The target is a YbaB/EbfC family nucleoid-associated protein from an unclassified Mycolicibacterium, a member of a family of small DNA-binding proteins. The chain may be a single domain of it.

Target sequence: MNNDQARHQLLDVLALAQEQMADFADIQRKRAALTARHAVADGTVEVAVDAHGVVTKVVIDPAYLEEFDFTDLGGYVAAAAQSAAQELHQRASELLRPLAERRQQMPPMSDIVPGLPDLRELFPTRTGESTPSAPPPPPAADDDWDAEPPAHPIITRR

The binder is a 64-residue minibinder whose two helices are joined by a short loop.

Starting design: DDEDEEDDELRKAIKMLMLANKAFTDFAIDYFADGDDEDDDEEFDEFIKLYMKLIEKAKRLANN

Predicted structure:
């Protein structure tokens, strides 16, 4: 026994990892399809933006010239575009709600395994600045435990 | 005796993947919140590559 419980636990944690990757991919797809729009000048000037905040459409109602000056039109278009981009960012932040709720349900990383190596050390990324690692270094007594110790030939291969 | 050391390797993989799952959520939220920063995109892409390597290693440990 033994290994079967650990395998089942590992499979459960793997399933969570795969669910997170699927959720993230879904959120990215929804983010890529986001648009936003905003109207100013009593609704006579409307701007739409795509997921990157790029203006895709400007609609100007001919009634604009009845109430507003042509020389102000450029400023209204810029203001509508700015407001549409702000709404875009707000909607994109709302797509993150499922991830944020999952994060709040997980225990803090410091509570899971005290003395475990920094994940940045296990996943060597851009390490030009080792000083800013926030957690204190683990005690040296456990430094001979690499992230993955080499397989001991006697142990697993007969 | 072999059972004990294999069990330790599985338990290490469980702990590492649990920590990586938590870090993924933090990085994903930061990635979406910052949106326009290419440095954050590169850091997140590198994390995703390592995360997938960890997932593949954990699959092999779980399935022999």
């Amino acid at each position: 026994m033994n290994n079967d419980q650990a395998r089942h636990q590992l499979l459960d944690v793997l399933a969570l990892a795969q669910e997170q990757m699927a959720d993230f991919a879904d959120i990215q797809r929804k983010r890529a399809a986001l648009t936003a729009r905003h109207a100013v000048a009593d609704g006579t000037v409307e701007v739409a933006v795509d997921a990157h905040g790029v203006v895709t459409k400007v609609v100007i109602d001919p009634a604009y010239l009845e109430e507003f000056d042509f020389t102000d039109l450029g400023g209204y278009v810029a203001a509508a575009a700015q407001s549409a981009a702000q709404e875009l960012h707000q909607r994109a932040s709302e797509l993150l709600r499922p991830l944020a709720e999952r994060r709040q349900q997980m225990p803090p990383m410091s509570d899971i395994v005290p003395g475990l190596p920094d994940l940045r050390e296990l996943f060597p990324t851009r390490t030009g600045e080792s000083t800013p690692s926030a957690p204190p270094p683990p005690p040296a007594a456990d430094d001979d435990w690499d992230a993955e110790p080499p397989a001991h030939p006697i142990i697993t291969r007969r | 005796d072999d059972e004990d050391e294999e069990d330790d390797e599985l338990r290490k993989a469980i702990k590492m993947l649990m920590l990586a799952n938590k870090a993924f959520t933090d990085f994903a939220i930061d990635y979406f919140a910052d949106g326009d920063d290419e440095d954050d995109d590169e850091e997140f892409d590198e994390f995703i590559k390592l995360y997938m390597k960890l997932i593949e290693k954990a699959k092999r440990l779980a399935n022999n």

The chemical problem is a mixed surface. One target helix offers a nonpolar strip, L10, V13, L14, A17, M21 and F24, interrupted by the polar Q20. Beside it lie L96, L99 and A100, and further on M106, M109, L119 and F123. Around these greasy patches sit many positive charges: R7, R31, R102, R103, R120 and R126. A binder has to cover the nonpolar parts without burying its own charges badly, and meet the arginines with partners they can accept. The starting design sets I14, L17, F24, I29 and F32 of helix 1, and Y51 and I55 of helix 2, against the nonpolar surface. Every structure here is a model, and every binding outcome is a computed score of that modelled interface, not a measurement.

The first variant, I14L + E43Y + Y51K, changes one residue in helix 1 and two in helix 2 of the starting design. It is far less likely to bind, by the model, and the starting design remains the current lead. In the lead, the binder's I14 touches the target's A6, Q9 and L10, E43 only grazes R126, and Y51 lies on A17 and M21 while hydrogen-bonding Q20. In the variant the model settles on no reliable placement, so new contacts can't be read. One possible reason is that K51 puts a charge where an aromatic ring met nonpolar side chains, but the three mutations can't be separated.

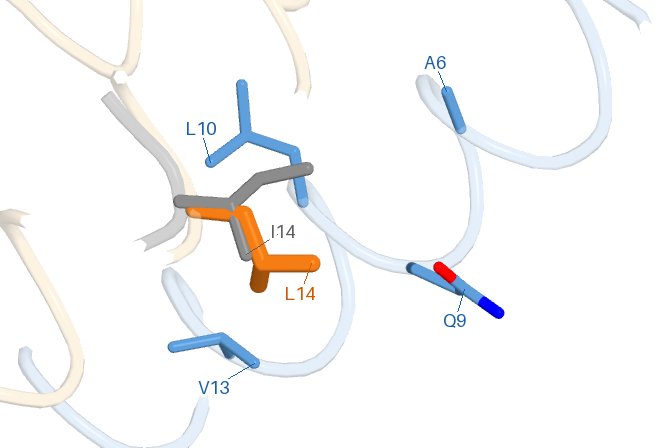
The I14L mutation, old side chain gray and new one orange, with the target's A6, Q9, L10 and V13 in blue. Dashes in these pictures mark polar contacts in a single prediction; the description keeps to bonds found in a majority of the models.

Next, I29H + F32Y + E46Q is made on the starting design, with two mutations late in helix 1 and one in helix 2. Computed binding is about level, and the lead stays. H29 gives up the target's L99 but keeps A100 and R103, adding a hydrogen bond to R103. Y32 still covers F24, R31 and L96, loses I27, and hydrogen-bonds Q28. Position 46 has no steady contact either way. Polar gains may offset the nonpolar losses here, although the whole pose also shifts.

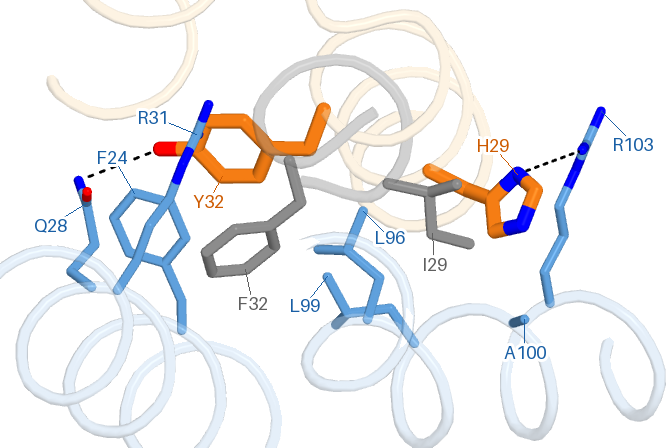
The F32Y and I29H mutations beside the target's F24, Q28, R31, L96, L99, A100 and R103.

F24Q + I29V + Y51F takes one ring out of helix 1, trims a neighbor, and removes a hydroxyl from helix 2. The variant is far inferior by the score, and the starting design is kept. The binder's F24 had lain against the target's Q20, M21 and F24; Q24 hydrogen-bonds Q20 but loses M21. V29 no longer reaches A100. F51 keeps A17 and M21 yet can't make the hydrogen bond to Q20. The losses probably add up, since nonpolar surface and a polar partner both go, but no single mutation can be blamed.

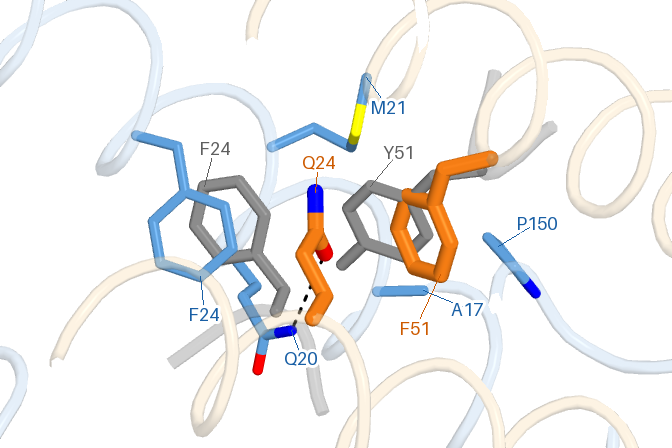
The Y51F and F24Q mutations beside the target's A17, Q20, M21, F24 and P150.

The variant E42A + K59Q removes a charge at each of two positions in helix 2. By the score it is on a par with the current lead, which is unchanged. E42 has no steady target contact before or after. At 59, glutamine lies on the target's L14 just as lysine did, so the charge there seems to matter little: the contact is made with a nonpolar side chain.

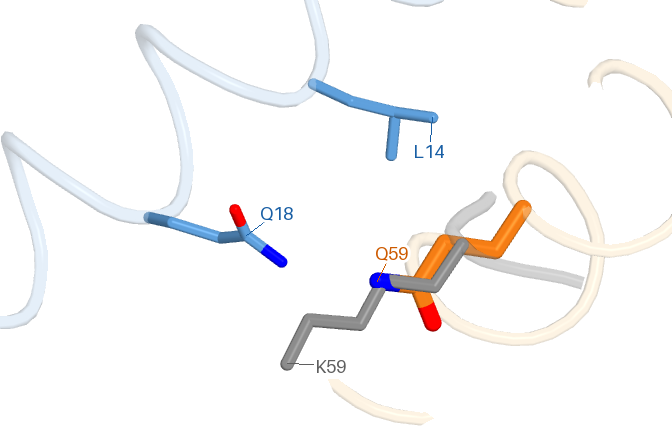
The K59Q mutation beside the target's L14 and Q18.

E9P + L61I + A62N places a proline early in helix 1 and alters two residues near the end of helix 2. Computed binding hardly moves, and the starting design still leads. Position 9 has no steady contact in either model. I61 gains a backbone hydrogen bond to the target's R7, while N62 keeps the one A62 made, along with its contacts to L10 and L11. Elsewhere the binder's E6 loses its salt bridge with R7, and R11 gains a hydrogen bond to N3. Gains and losses seem to balance.

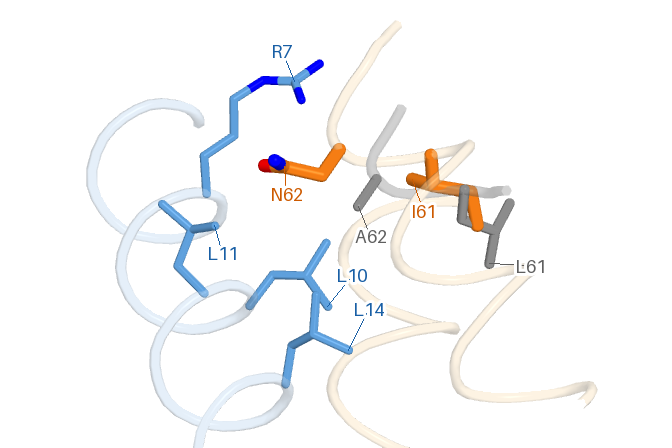
The A62N and L61I mutations beside the target's R7, L10, L11 and L14.

E43R + L50F reverses a charge and enlarges a nonpolar side chain, both in helix 2. This variant is more likely to bind, by the model, and becomes the current lead. E43 had only grazed the target's R126. R43 hydrogen-bonds the backbone of R120 and F123 and lies against F123, P124 and T125. F50 stays on F123, as L50 did, now with a ring instead of a branched chain. The shifted pose also brings the binder's D30 into a salt bridge with R120. The longer, polar-tipped arginine plausibly helps by reaching more of this segment, but F50 shares any credit.

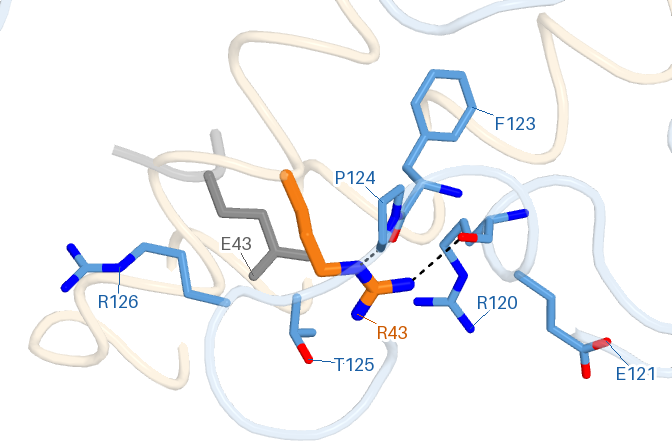
The E43R mutation beside the target's R120, E121, F123, P124, T125 and R126.

On that lead, D7L + K22Q + T25L changes three helix 1 positions, leaving none of them charged. The variant is superior by the score, and all three mutations are carried forward. L7 settles on the target's N3, which D7 barely met. K22 had sat near R103, like charge beside like; Q22 removes that clash, keeps M106 and M109, and hydrogen-bonds the backbone of P107. T25 gives up its hydrogen bond to Q20, and L25 instead covers Q20, L99, R102, R103 and M106. Less repulsion and more nonpolar cover fit the gain, though the mutations aren't tested apart.

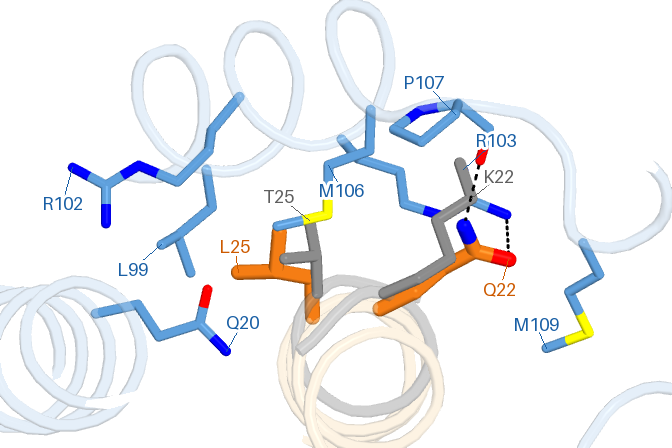
The T25L and K22Q mutations beside the target's Q20, L99, R102, R103, M106, P107 and M109.

I14T + Q22P + A28S, all in helix 1, is made on the new lead. It shows no clear change in computed binding, so the lead holds. T14 drops the target's A6 and L10, keeps Q9 and reaches V13. P22 loses the hydrogen bond to the backbone of P107 but still lies on M106 and M109, and now R103. S28 stays on F24, as A28 did. Enough contact survives, it seems, for these smaller or less flexible side chains to be tolerated together.

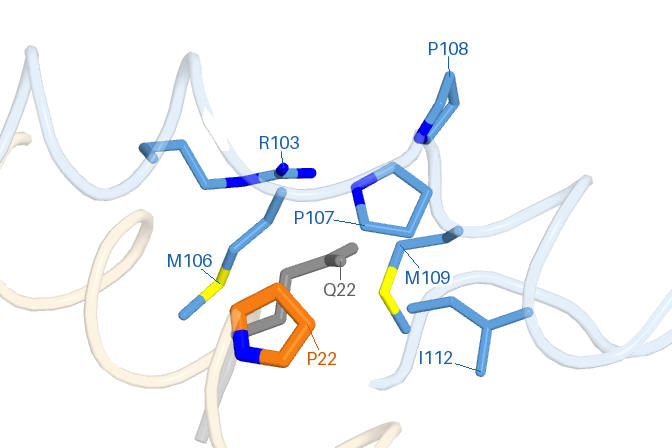
The Q22P mutation beside the target's R103, M106, P107, P108, M109 and I112.

The variant M16A + E46K shortens a side chain in helix 1 and reverses a charge in helix 2. It ranks level with the lead, which stays in place. M16 has no steady target contact in this lead, and A16 only brushes W145. E46 and K46 alike just graze the target's F123. With so little contact at either position, a small effect is unsurprising, even though R43 loses its hydrogen bond to the backbone of R120.

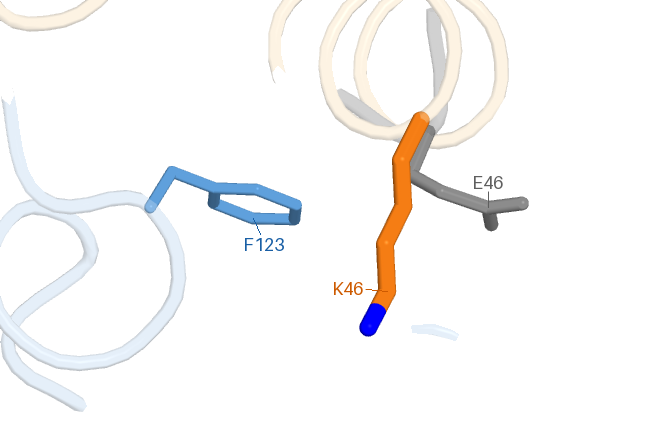
The E46K mutation beside the target's F123.

L19A + F32M alters two nonpolar residues of helix 1. The score barely separates this variant from the lead, and nothing is carried forward. A19 keeps the target's M109 but loses I112 and V113, as expected of a much smaller side chain. M32 holds F24, I27, R31 and L96, swaps A92 for Q28, and retains the backbone hydrogen bond to R31. A flexible nonpolar chain can apparently stand in for the ring at 32.

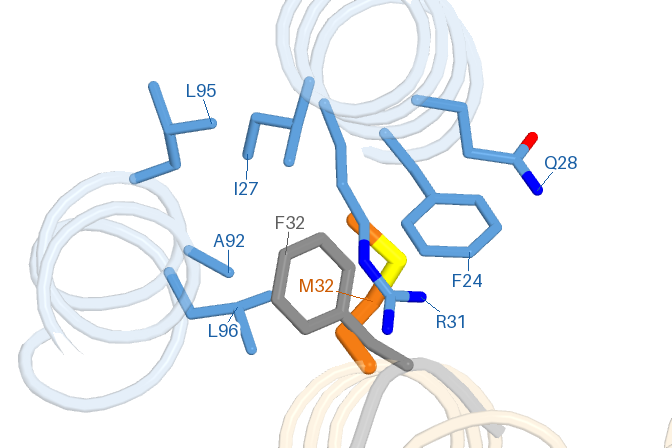
The F32M mutation beside the target's F24, I27, Q28, R31, A92, L95 and L96.

I29K + F47M + Y51H changes one position in helix 1 and two in helix 2. Computed binding falls steeply, and the lead is retained. I29 had covered the target's L96, A100 and R103; K29 only grazes L96 and R103. M47 stays on F123. H51 keeps M21 but loses both A17 and the hydrogen bond to Q20. A lysine facing nonpolar residues and an arginine is a poor match in charge, which may contribute, but the change at 51 comes with it and the pose shifts.

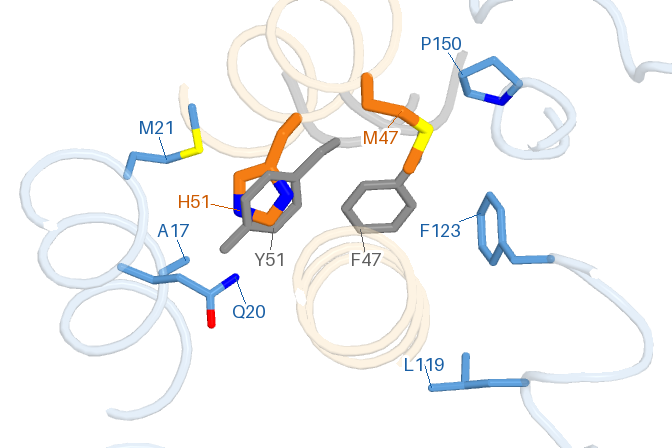
The Y51H and F47M mutations beside the target's A17, Q20, M21, L119, F123 and P150.

D1S + F32L + G35P works at the start of the chain, late in helix 1, and in the loop between the helices. The variant is more likely to bind, by the model, and becomes the current lead. Position 1 has no steady contact before or after. L32 keeps the target's F24, I27 and L96, gains Q28, and keeps its backbone hydrogen bond to R31. P35 lies on R31 and H52, where G35 merely brushed R31, and the neighboring D36 now hydrogen-bonds H52. Proline's added nonpolar surface may help the loop, but its share can't be split from that of L32.

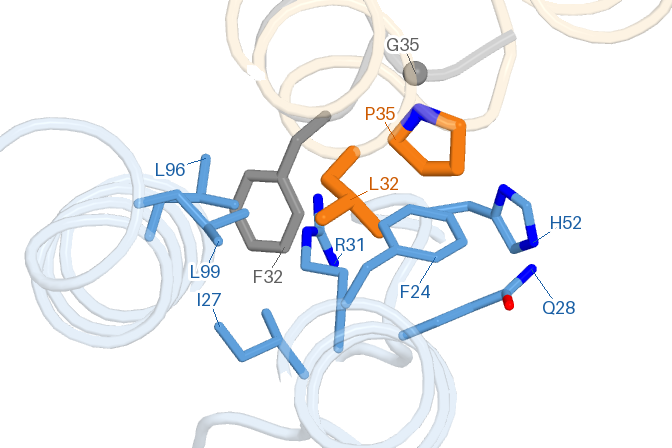
The F32L and G35P mutations beside the target's F24, I27, Q28, R31, H52, L96 and L99.

I14K + L32H + R43H brings polar or charged side chains to two nonpolar positions in helix 1 and replaces the arginine in helix 2. It is inferior by the score, and the lead remains. K14 keeps only the target's Q9, now with a hydrogen bond, and loses A6 and L10. H32 hydrogen-bonds R31 but loses I27, Q28 and L96. H43 keeps P124 and gives up F123 and T125. The lost nonpolar contact is the likeliest common cause, with no way to rank the three.

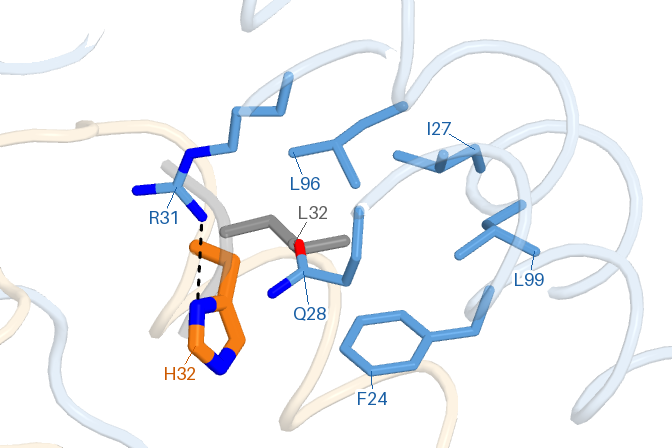
The L32H mutation beside the target's F24, I27, Q28, R31, L96 and L99.

L19I + Q22L + D26S reshapes the middle of helix 1. Computed binding stays about where it was, and so does the lead. I19 keeps the target's M109 and L119 and trades I112 and L116 for F123. L22 loses the hydrogen bond to the backbone of P107 but adds L119 and R120. D26 had salt bridges with R103 and R120; S26 has hydrogen bonds to R103 and the backbone of F123 instead. New contacts appear to make up for the lost charge pairing.

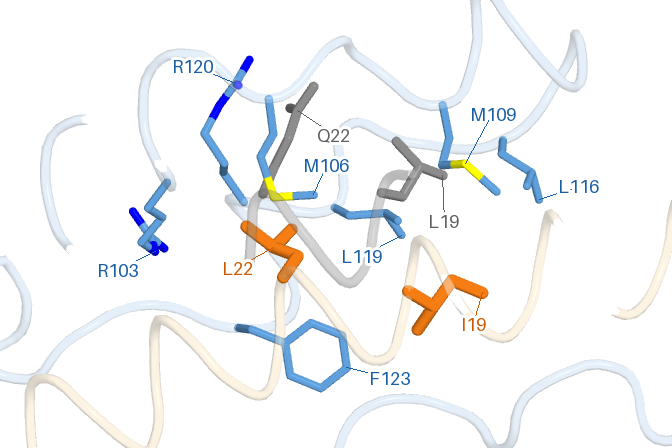
The Q22L and L19I mutations beside the target's R103, M106, M109, L116, L119, R120 and F123.

In L17M + Q22A + D26I, helix 1 again takes every mutation. By the score the variant neither gains nor loses noticeably, and the lead is kept. M17 covers the target's V13 and L14 exactly as L17 did. A22 keeps neither R103, M106 nor the hydrogen bond to the backbone of P107, and touches M109. I26 loses both salt bridges but lies on R103 and L119. The contacts alone don't explain why so much polar loss costs so little.

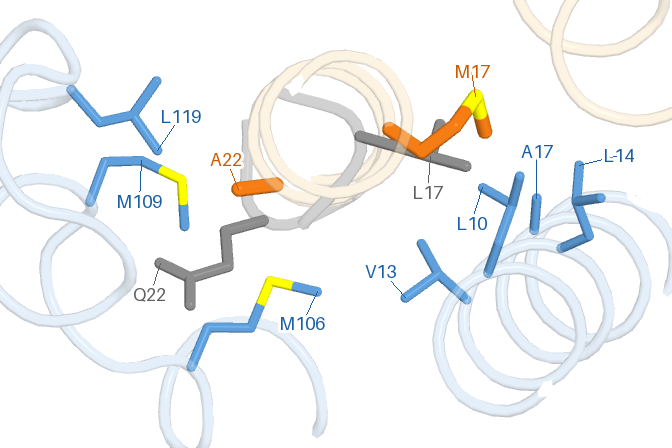
The Q22A and L17M mutations beside the target's L10, V13, L14, A17, M106, M109 and L119.

L17M + A23M puts two methionines into helix 1. Its computed binding is much the same as the lead's, and the lead stays. M17 again meets V13 and L14. M23 extends A23's contact with the target's L119 to R120 and F123, while the binder's L19 loses I112 and L116 and its F27 loses R120. The larger side chain seems to gain surface in one place as its neighbors lose it.

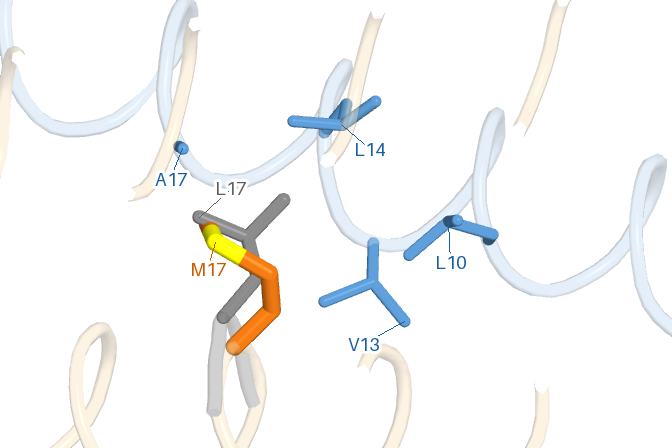
The L17M mutation beside the target's L10, V13, L14 and A17.

R11V + F27L + A58V makes two mutations in helix 1 and one in helix 2. The model sees no real difference from the lead, which is not replaced. R11 barely meets the target's M1, and V11 has no steady contact. L27 keeps F123 and swaps R120 for T125. V58 stays on L10 and L14, like A58. The binder's E42 loses its salt bridge with R126 while D40 gains one, so the charge pairing is largely replaced.

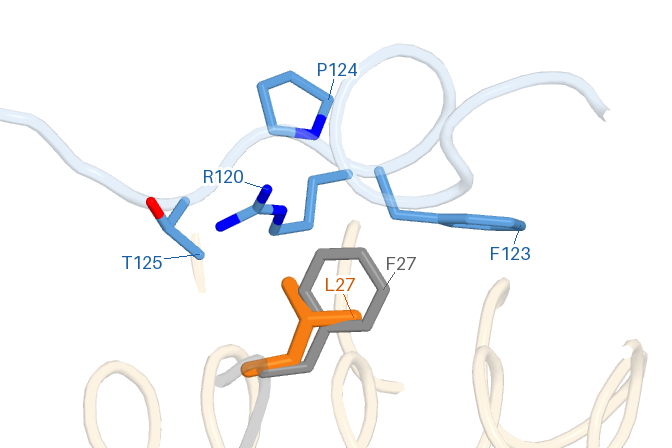
The F27L mutation beside the target's R120, F123, P124 and T125.

The overall best is therefore the lead carrying D1S + D7L + K22Q + T25L + F32L + G35P + E43R + L50F, which is far more likely to bind than the starting design, by the model.

Final design: SDEDEELDELRKAIKMLMLANQAFLDFAIDYLADPDDEDDDERFDEFIKFYMKLIEKAKRLANN

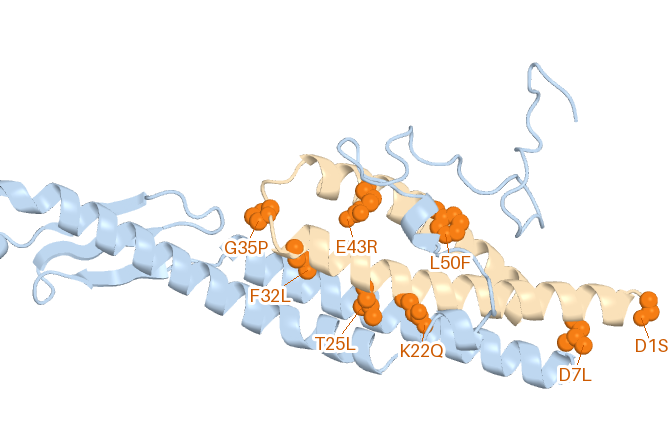
The whole final complex, target pale blue and binder pale orange, with the side chains that differ from the start as orange spheres.

What the predictions favor is a binder that keeps its nonpolar face nonpolar and spends polar groups where the target can answer them. Position 51 stands out: lysine, phenylalanine and histidine all coincide with large predicted losses. Tyrosine, which pairs a ring against M21 with a hydrogen bond to Q20, is the safest choice there, though 51 never changes alone. F24 is worth keeping for similar nonpolar contact, on thinner evidence.

Position 32 wants a nonpolar side chain: leucine sits in a winning variant, methionine and tyrosine are tolerated, and histidine appears in a losing one. Position 29 is best left as isoleucine; histidine passes once, while valine and lysine occur only in variants that fall far. At 14, threonine is tolerated, but leucine and lysine both appear in losing company.

Near R103, the predictions favor an uncharged residue at 22 and leucine at 25. Glutamine at 22 is in the best design, but proline, leucine and alanine also hold level. Along the target's 120 to 126 segment, arginine at 43 and phenylalanine at 50 arrive together in a gain, and variants with tyrosine or histidine at 43 do worse. Acidic D26 pairs with R103 and R120 but looks replaceable.

The things to avoid are lysine facing the nonpolar strip or the arginines, and the loss of the Y51 contact with Q20. Positions 16, 17, 19, 23, 27, 46 and 58 tolerate the changes tried, so they offer room to vary rather than clear routes to improvement.